The binder covers a largely hydrophobic, helical surface of a DUF3077 domain-containing protein. All structures here come from modelling, and every effect on binding is computed from those models rather than measured.

Target sequence: MSKIVPDPPFPIFVAHEDLSFEDAIASISSLLRCAATTATETAEGLKGAQRDMACSTAHLIDMARTLADRALDCLQPNPTNAP

Starting binder, a 94-residue minibinder: SEEETIETILFIALAAFAIFGFILGDREAADEYAEQFKRLAERLRERGLFSEFLRKVEKLVDIAYEAAKSGKGKEEAAREMRRIFEEMKELLNS

A model of the two together, with the target as the first chain:
């Protein structure tokens, strides 16, 4: 029980081109969604400037999630006749 | 590149977690995330990948750290962070 801060959920030095990148991005997106929810709930328990700072952080997390989702979308075959 | 994409997303996530640590008073977690954030910033800067957007993210971390360290100016910090966030939102939507 000596762990104080959770480790990142993805391997830092994974060199696989397709599988490891897609898995890493999907894991990051899932974690950021959970983090955004937690940040929003934390902000609701605060007031004044602390609430504003927490809300901004939740938005920052959602921006990162949006970038991860767009990266996953770029890996998906485009519907331009890919059957 | 895919590595650049992961590093950018990780940079933003580390910033958010460090800011949370500063807000919640969890000094050990905040310091650990901020250290990793600093190292990644140096790597991105060396590779010429330190965009205006990422510079604004770094500024958000600095503002939160200053407010937490000094214990004063939280309202001013919140307003400045909101201003920077609006600028970042414009960069993403353009």
């Amino acid at each position: 029980m000596s762990k104080i801060v959770p480790d990142p959920p993805f391997p830092i030095f994974v060199a696989h081109e397709d599988l490891s990148f897609e898995d890493a991005i999907a894991s990051i997106s899932s974690l950021l969604r959970c983090a955004a929810t937690t940040a929003t709930e934390t902000a609701e328990g605060l007031k004044g400037a602390q609430r504003d700072m927490a809300c901004s952080t939740a938005h920052l997390i959602d921006m990162a999630r949006t970038l991860a989702d767009r990266a996953l979308d770029c890996l998906q075959p485009n519907p331009t006749n890919a059957p | 590149s895919e590595e650049e994409t992961i590093e950018t997303i990780l940079f933003i996530a580390l910033a958010a977690f460090a800011i949370f640590g500063f807000i919640l008073g969890d000094r050990e977690a905040a310091d650990e995330y901020a250290e990793q954030f600093k190292r990644l910033a140096e790597r991105l800067r060396e590779r010429g990948l330190f965009s205006e957007f990422l510079r604004k993210v770094e500024k958000l971390v600095d503002i939160a750290y200053e407010a937490a360290k000094s214990g004063k100016g939280k309202e001013e910090a919140a307003r400045e962070m909101r201003r920077i966030f609006e600028e970042m939102k414009e960069l993403l939507n353009s």

Binder helix 1 runs from target F21 across to target M53, while helix 4 follows target A49, M53, H59 and M63. Each trial mutates the template, the best design so far, and is compared with it. Residues belong to the binder unless marked as the target's.

## Trial 1

Q: What does L92→F do at the end of helix 4?

A: Predicted affinity increases, and the template takes F92. Leucine rested against target M63 alone, whereas phenylalanine also reaches target T66, L67 and R70. The ring probably buries more nonpolar surface.

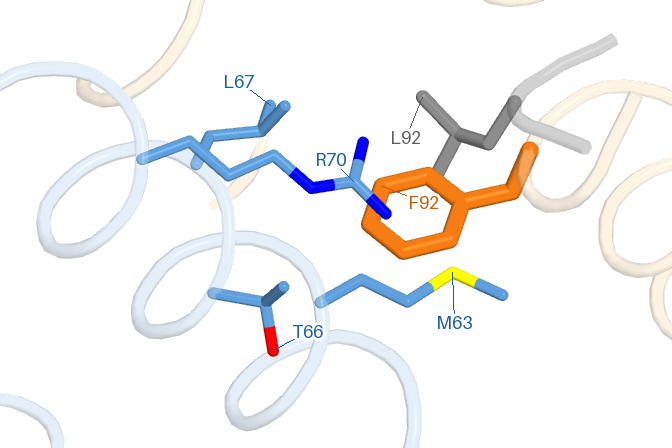
L92→F beside target M63, T66, L67 and R70, with the old side chain gray, the new one orange and target residues blue. Throughout, dashed lines are the polar contacts of just the one model drawn; the description keeps to bonds found in a majority of the models.

## Trial 2

Q: How does A15→G in helix 1 fare?

A: It is predicted to be advantageous and is kept. Alanine only grazed target L60, and glycine makes no lasting contact. Binder V57 now meets that leucine, so losing the methyl may let neighbors settle closer.

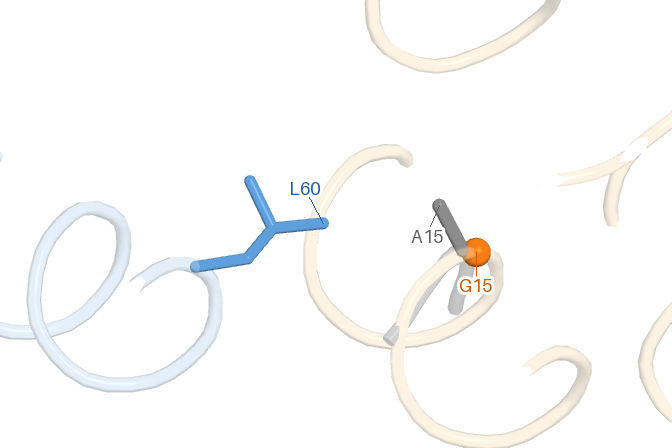
A15→G near target L60.

## Trial 3

Q: What follows from M88→L and F92→Y in helix 4?

A: Predicted affinity decreases, so both are dropped. Position 88 loses a faint contact with target M63. Tyrosine keeps target T66 but gives up target M63, L67 and R70, including a backbone hydrogen bond to the arginine. Reduced coverage may be responsible, though neither mutation is isolated.

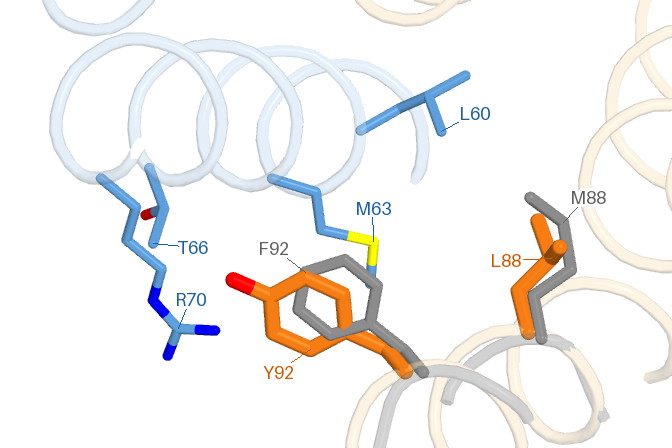
M88→L and F92→Y with target L60, M63, T66 and R70, the old binder overlaid on the new pose.

## Trial 4

Q: What about E2→H with E7→D, early in helix 1?

A: The pair is predicted to improve binding and joins the template. Histidine lies against target F21, as glutamate did, and position 7 stays off the interface. A ring may suit that aromatic neighbor better, but the unchanged contacts leave the cause open.

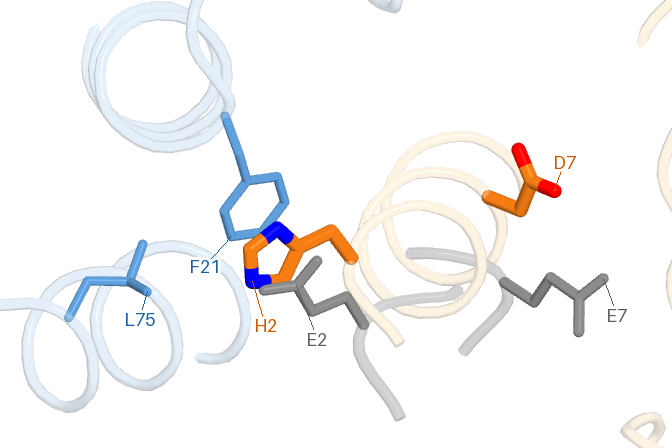
E2→H and E7→D with target F21 and L75.

## Trial 5

Q: How do F85→R and F92→Y affect helix 4's fit?

A: Predicted affinity decreases sharply, and the template stands. Arginine hydrogen-bonds to target H59 and tyrosine to target R70, but both leave target M63, which the phenylalanines covered. The polar bonds apparently fail to repay the lost hydrophobic packing.

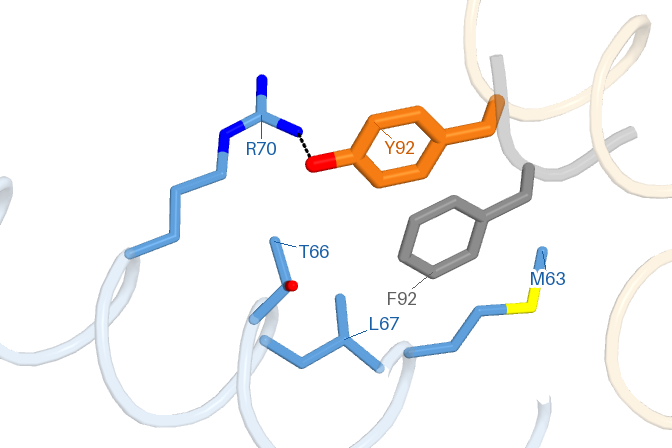
F92→Y beside target M63, T66, L67 and R70.

## Trial 6

Q: What happens with I12→L in helix 1?

A: It is predicted to impair binding and is discarded. The side chain keeps target A64 but shifts from target L60 to M63, and binder V57 also loses target L60. Isoleucine's branching may fit this template better.

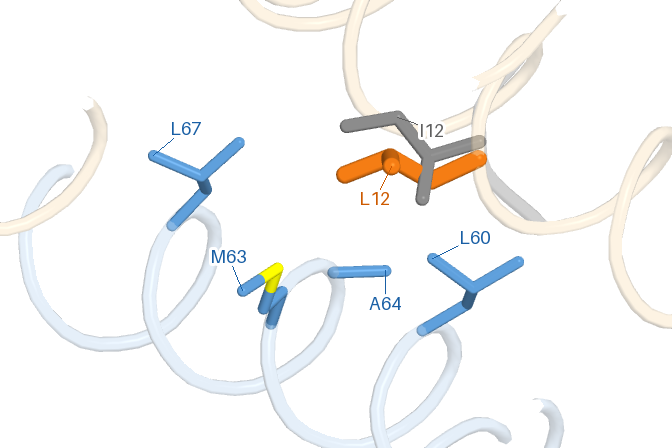
I12→L among target L60, M63, A64 and L67.

## Trial 7

Q: What comes of F17→N in helix 1 with F85→K in helix 4?

A: The combination is predicted to be damaging and is not kept. Asparagine loses the ring's contacts with target A35 and I61. Lysine retains target H59 and M63, adding target S56 and a hydrogen bond to the histidine. The loss at 17 is a plausible but unproven cause.

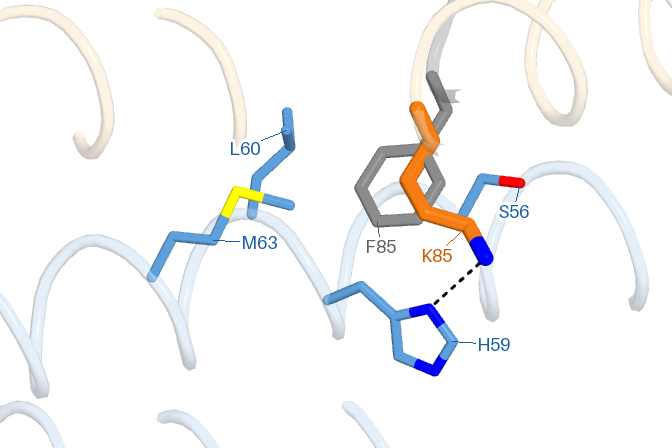
F85→K beside target S56, H59, L60 and M63.

## Trial 8

Q: How does F20→H in helix 1 compare?

A: Predicted affinity decreases, so F20 stays. Histidine holds target A39 and T57 and gains T42, but loses target A54 and I61. This mostly nonpolar patch seems to prefer the larger, more hydrophobic ring.

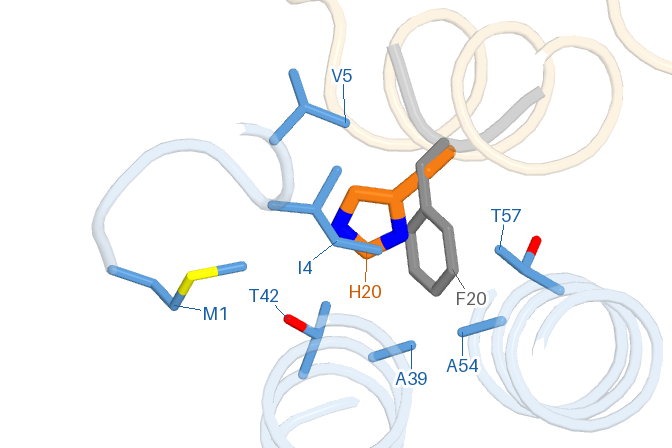
F20→H with target residues including A39, T42, A54 and T57.

## Trial 9

Q: What do Y33→F in helix 2 and F85→W in helix 4 do?

A: They are predicted to impair binding, and neither is retained. Position 33 remains without a stable target partner, and tryptophan meets the same target H59 and M63 as phenylalanine. The contacts do not explain the decline.

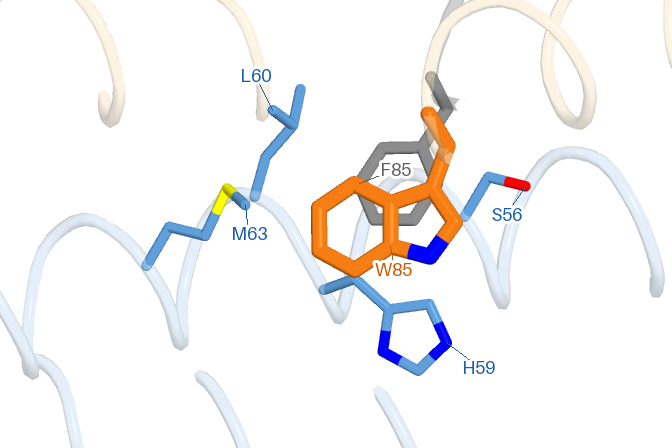
F85→W beside target S56, H59, L60 and M63.

## Trial 10

Q: What if A13→I in helix 1 accompanies F92→W in helix 4?

A: This is predicted to be strongly damaging and is set aside. Alanine skimmed target L32 and A64, while isoleucine presses on target F10 and L32. Tryptophan keeps its predecessor's partners and adds target R70. However, binder F17 loses target A35 and binder K89 loses target M63, suggesting that added bulk disturbs packing elsewhere.

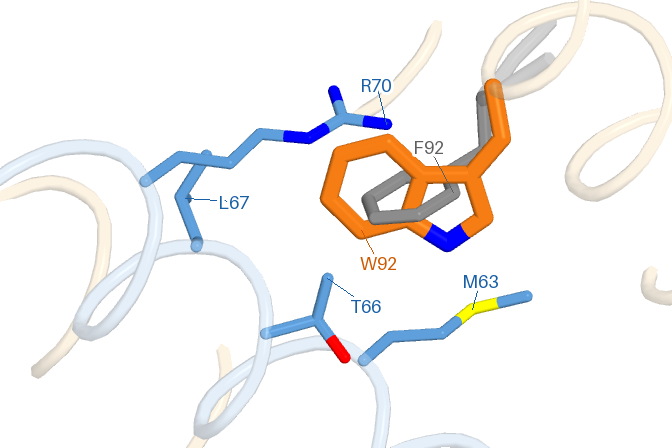
F92→W beside target M63, T66, L67 and R70.

## Trial 11

Q: What is the effect of L10→A in helix 1?

A: Predicted affinity is essentially unchanged, as is the template. Leucine touched target F10, and alanine touches target F13 instead. A large side chain appears unnecessary here.

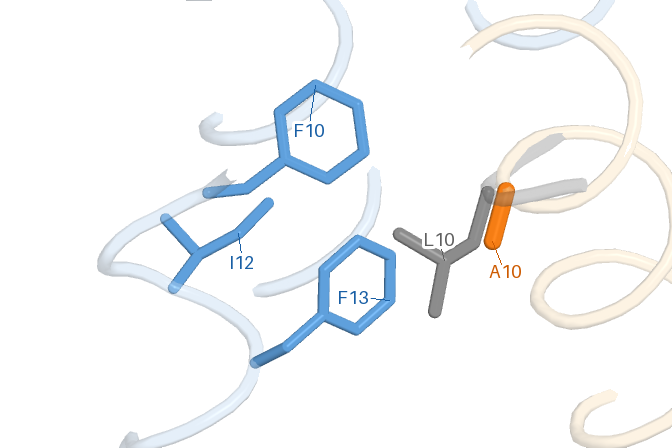
L10→A near target F10, I12 and F13.

## Trial 12

Q: How do I9→F and I23→L in helix 1 fare with A77→L in helix 4?

A: Predicted affinity decreases greatly, and all are dropped. I9 sat against target L67 and A68, I23 against target Q50, M53 and A54, and A77 just brushed target M53. The mutant cannot be placed reliably on the target, so its contacts are unknown and crowding is only a guess.

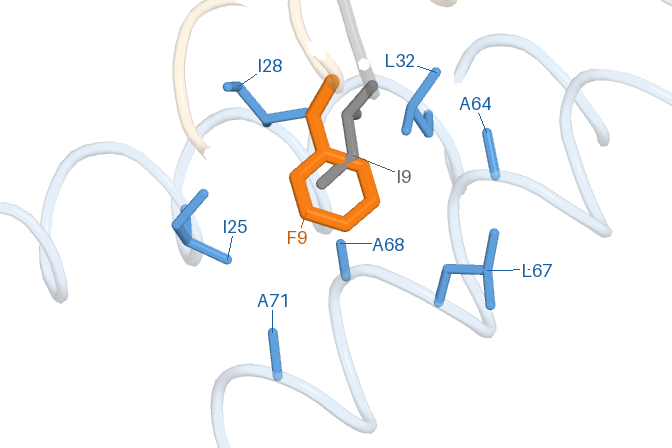
I9→F with target residues including I28, A64, L67 and A68.

## Trial 13

Q: What results from F17→W, E28→N and K89→I, in helices 1, 2 and 4?

A: The set is predicted to impair binding severely and is discarded. Tryptophan keeps target A35 but trades target I61 for P8 and P9. Position 89 loosens on target M63, and 28 stays outside the interface. Losing target I61, as in trial 7, may matter, but the effects cannot be separated.

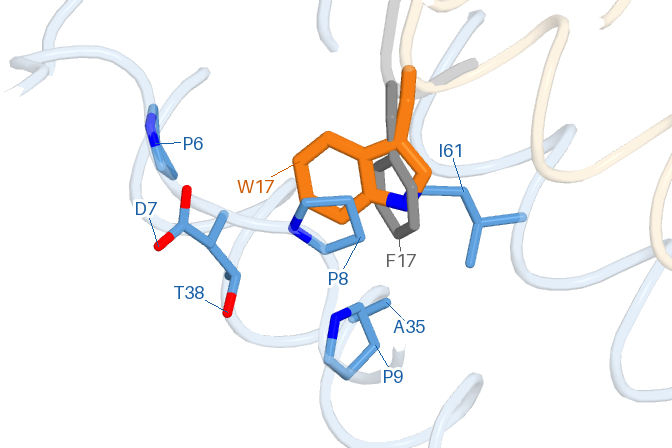
F17→W with target residues including P8, P9, A35 and I61.

## Trial 14

Q: What about A30→G in helix 2 with R82→V and F85→V in helix 4?

A: Predicted affinity increases, and all three enter the template. Position 82 surrenders a salt bridge to target D52, while 30 has no regular partner before or after. V85 keeps target H59 and exchanges target M63 for S56. Binder L60 and M88 now reach target L60, so smaller side chains may allow closer seating, though no single mutation can be credited.

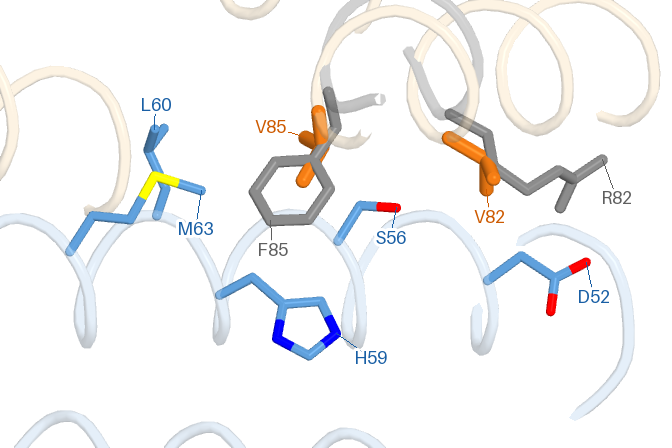
R82→V and F85→V beside target D52, S56, H59, L60 and M63.

## Trial 15

Q: What does the charge reversal K74→E do in helix 4?

A: It is predicted to be tolerated, without gain, and is not adopted. Lysine hardly reached target A49, while glutamate rests on target M53. The sign of the charge seems unimportant here.

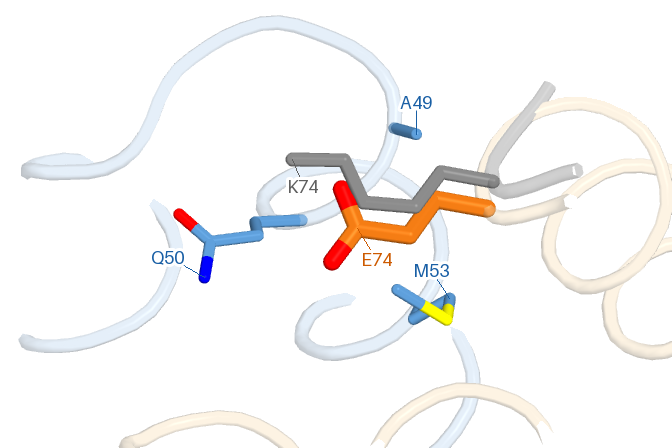
K74→E near target A49, Q50 and M53.

## Trial 16

Q: How does M81→I in helix 4 turn out?

A: Predicted affinity holds level, and M81 remains. Both side chains lie against target M53, suggesting that either hydrophobic shape serves.

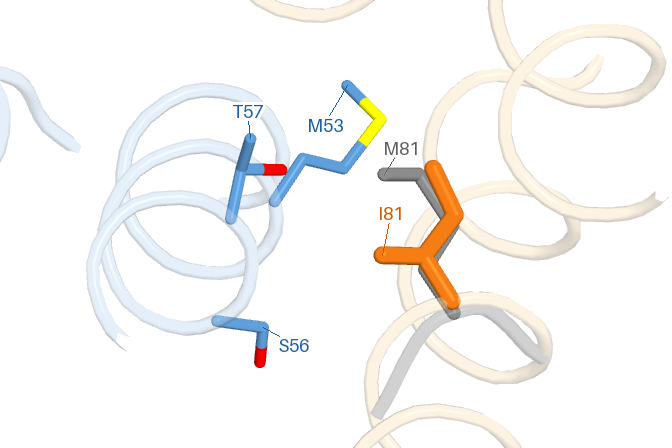
M81→I beside target M53, S56 and T57.

## Trial 17

Q: What follows from F92→E in helix 4?

A: The mutation is predicted to be damaging, so F92 stays. Phenylalanine covered target M63, T66, L67 and R70. Glutamate loses the leucine and only grazes the rest, and any attraction to the arginine apparently cannot replace the ring's packing.

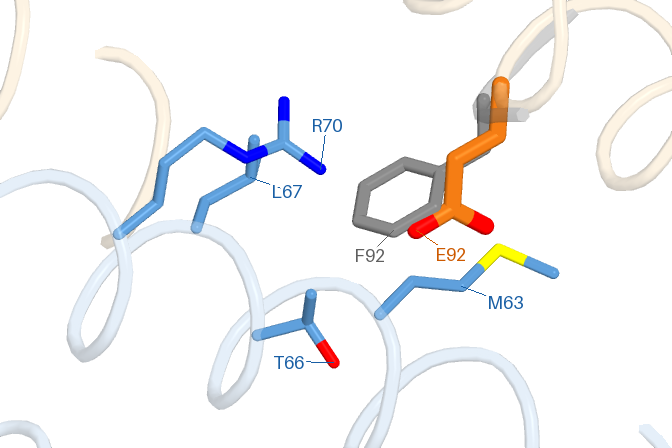
F92→E beside target M63, T66, L67 and R70.

## Trial 18

Q: What happens when I12→L in helix 1 is paired with F50→M in a loop?

A: The pair is predicted to be neutral and is not carried forward. Leucine now keeps target L60 and A64 while adding M63, and position 50 stays off the target. Retaining target L60 may explain the contrast with trial 6, but both the template and the accompanying mutation differ.

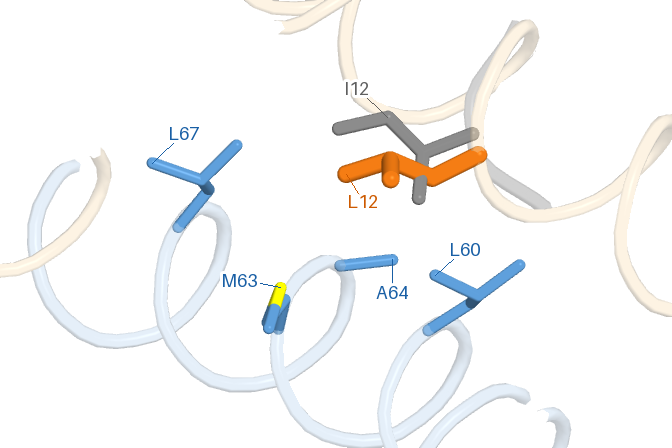
I12→L among target L60, M63, A64 and L67.

## Trial 19

Q: How do K74→E, M81→I and M88→A combine in helix 4?

A: Predicted affinity stays about the same, leaving the template in place. E74 settles on target A49 and M53, and I81 preserves contact with that methionine. Position 88 loses target L60 and nearly all contact with target M63. Gains and losses may cancel.

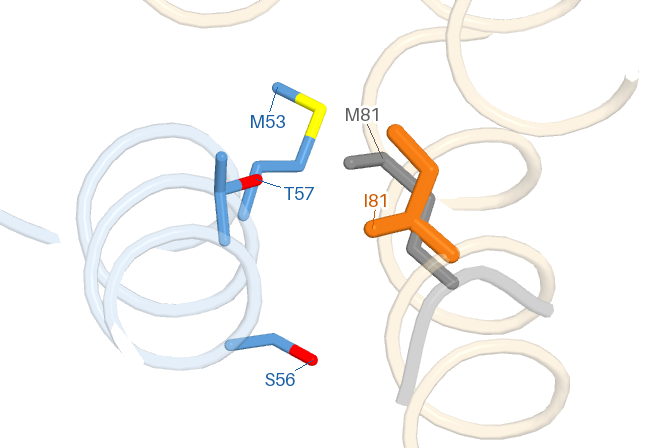
M81→I beside target M53, S56 and T57.

## What the target wants

The best design is the template from trial 14, carrying E2→H, E7→D, A15→G, A30→G, R82→V, F85→V and L92→F. Its predicted affinity is far above the starting design's, and its interface is modelled with confidence.

Final sequence: SHEETIDTILFIALGAFAIFGFILGDREAGDEYAEQFKRLAERLRERGLFSEFLRKVEKLVDIAYEAAKSGKGKEEAAREMVRIVEEMKELFNS

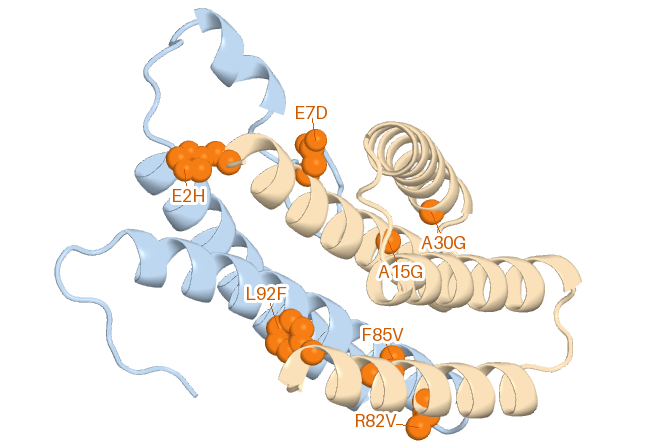
The final complex, with the target pale blue, the binder pale orange and side chains that differ from the start as orange spheres.

The predictions favor a hydrophobic face on helix 1, formed by I9, I12, A16, F17, F20 and I23, backed by M81, V85, M88 and F92 on helix 4. Single mutations give the clearest guidance: phenylalanine at 92 over target M63, T66, L67 and R70, phenylalanine at 20 against target A54 and I61, and glycine at 15. Isoleucine is the safer choice at 12, while 10, 74 and 81 accept the alternatives tried. Combined mutations point less firmly to histidine at 2, phenylalanine at 17 and valines at 82 and 85.

The predictions argue against replacing the rings at 20 and 92 with polar side chains. Combinations that introduce tryptophan at 17, 85 or 92, enlarge 9 or 13, or put a positive charge at 85 are also disfavored. Overall, they favor snug nonpolar packing over extra bulk or additional hydrogen bonds.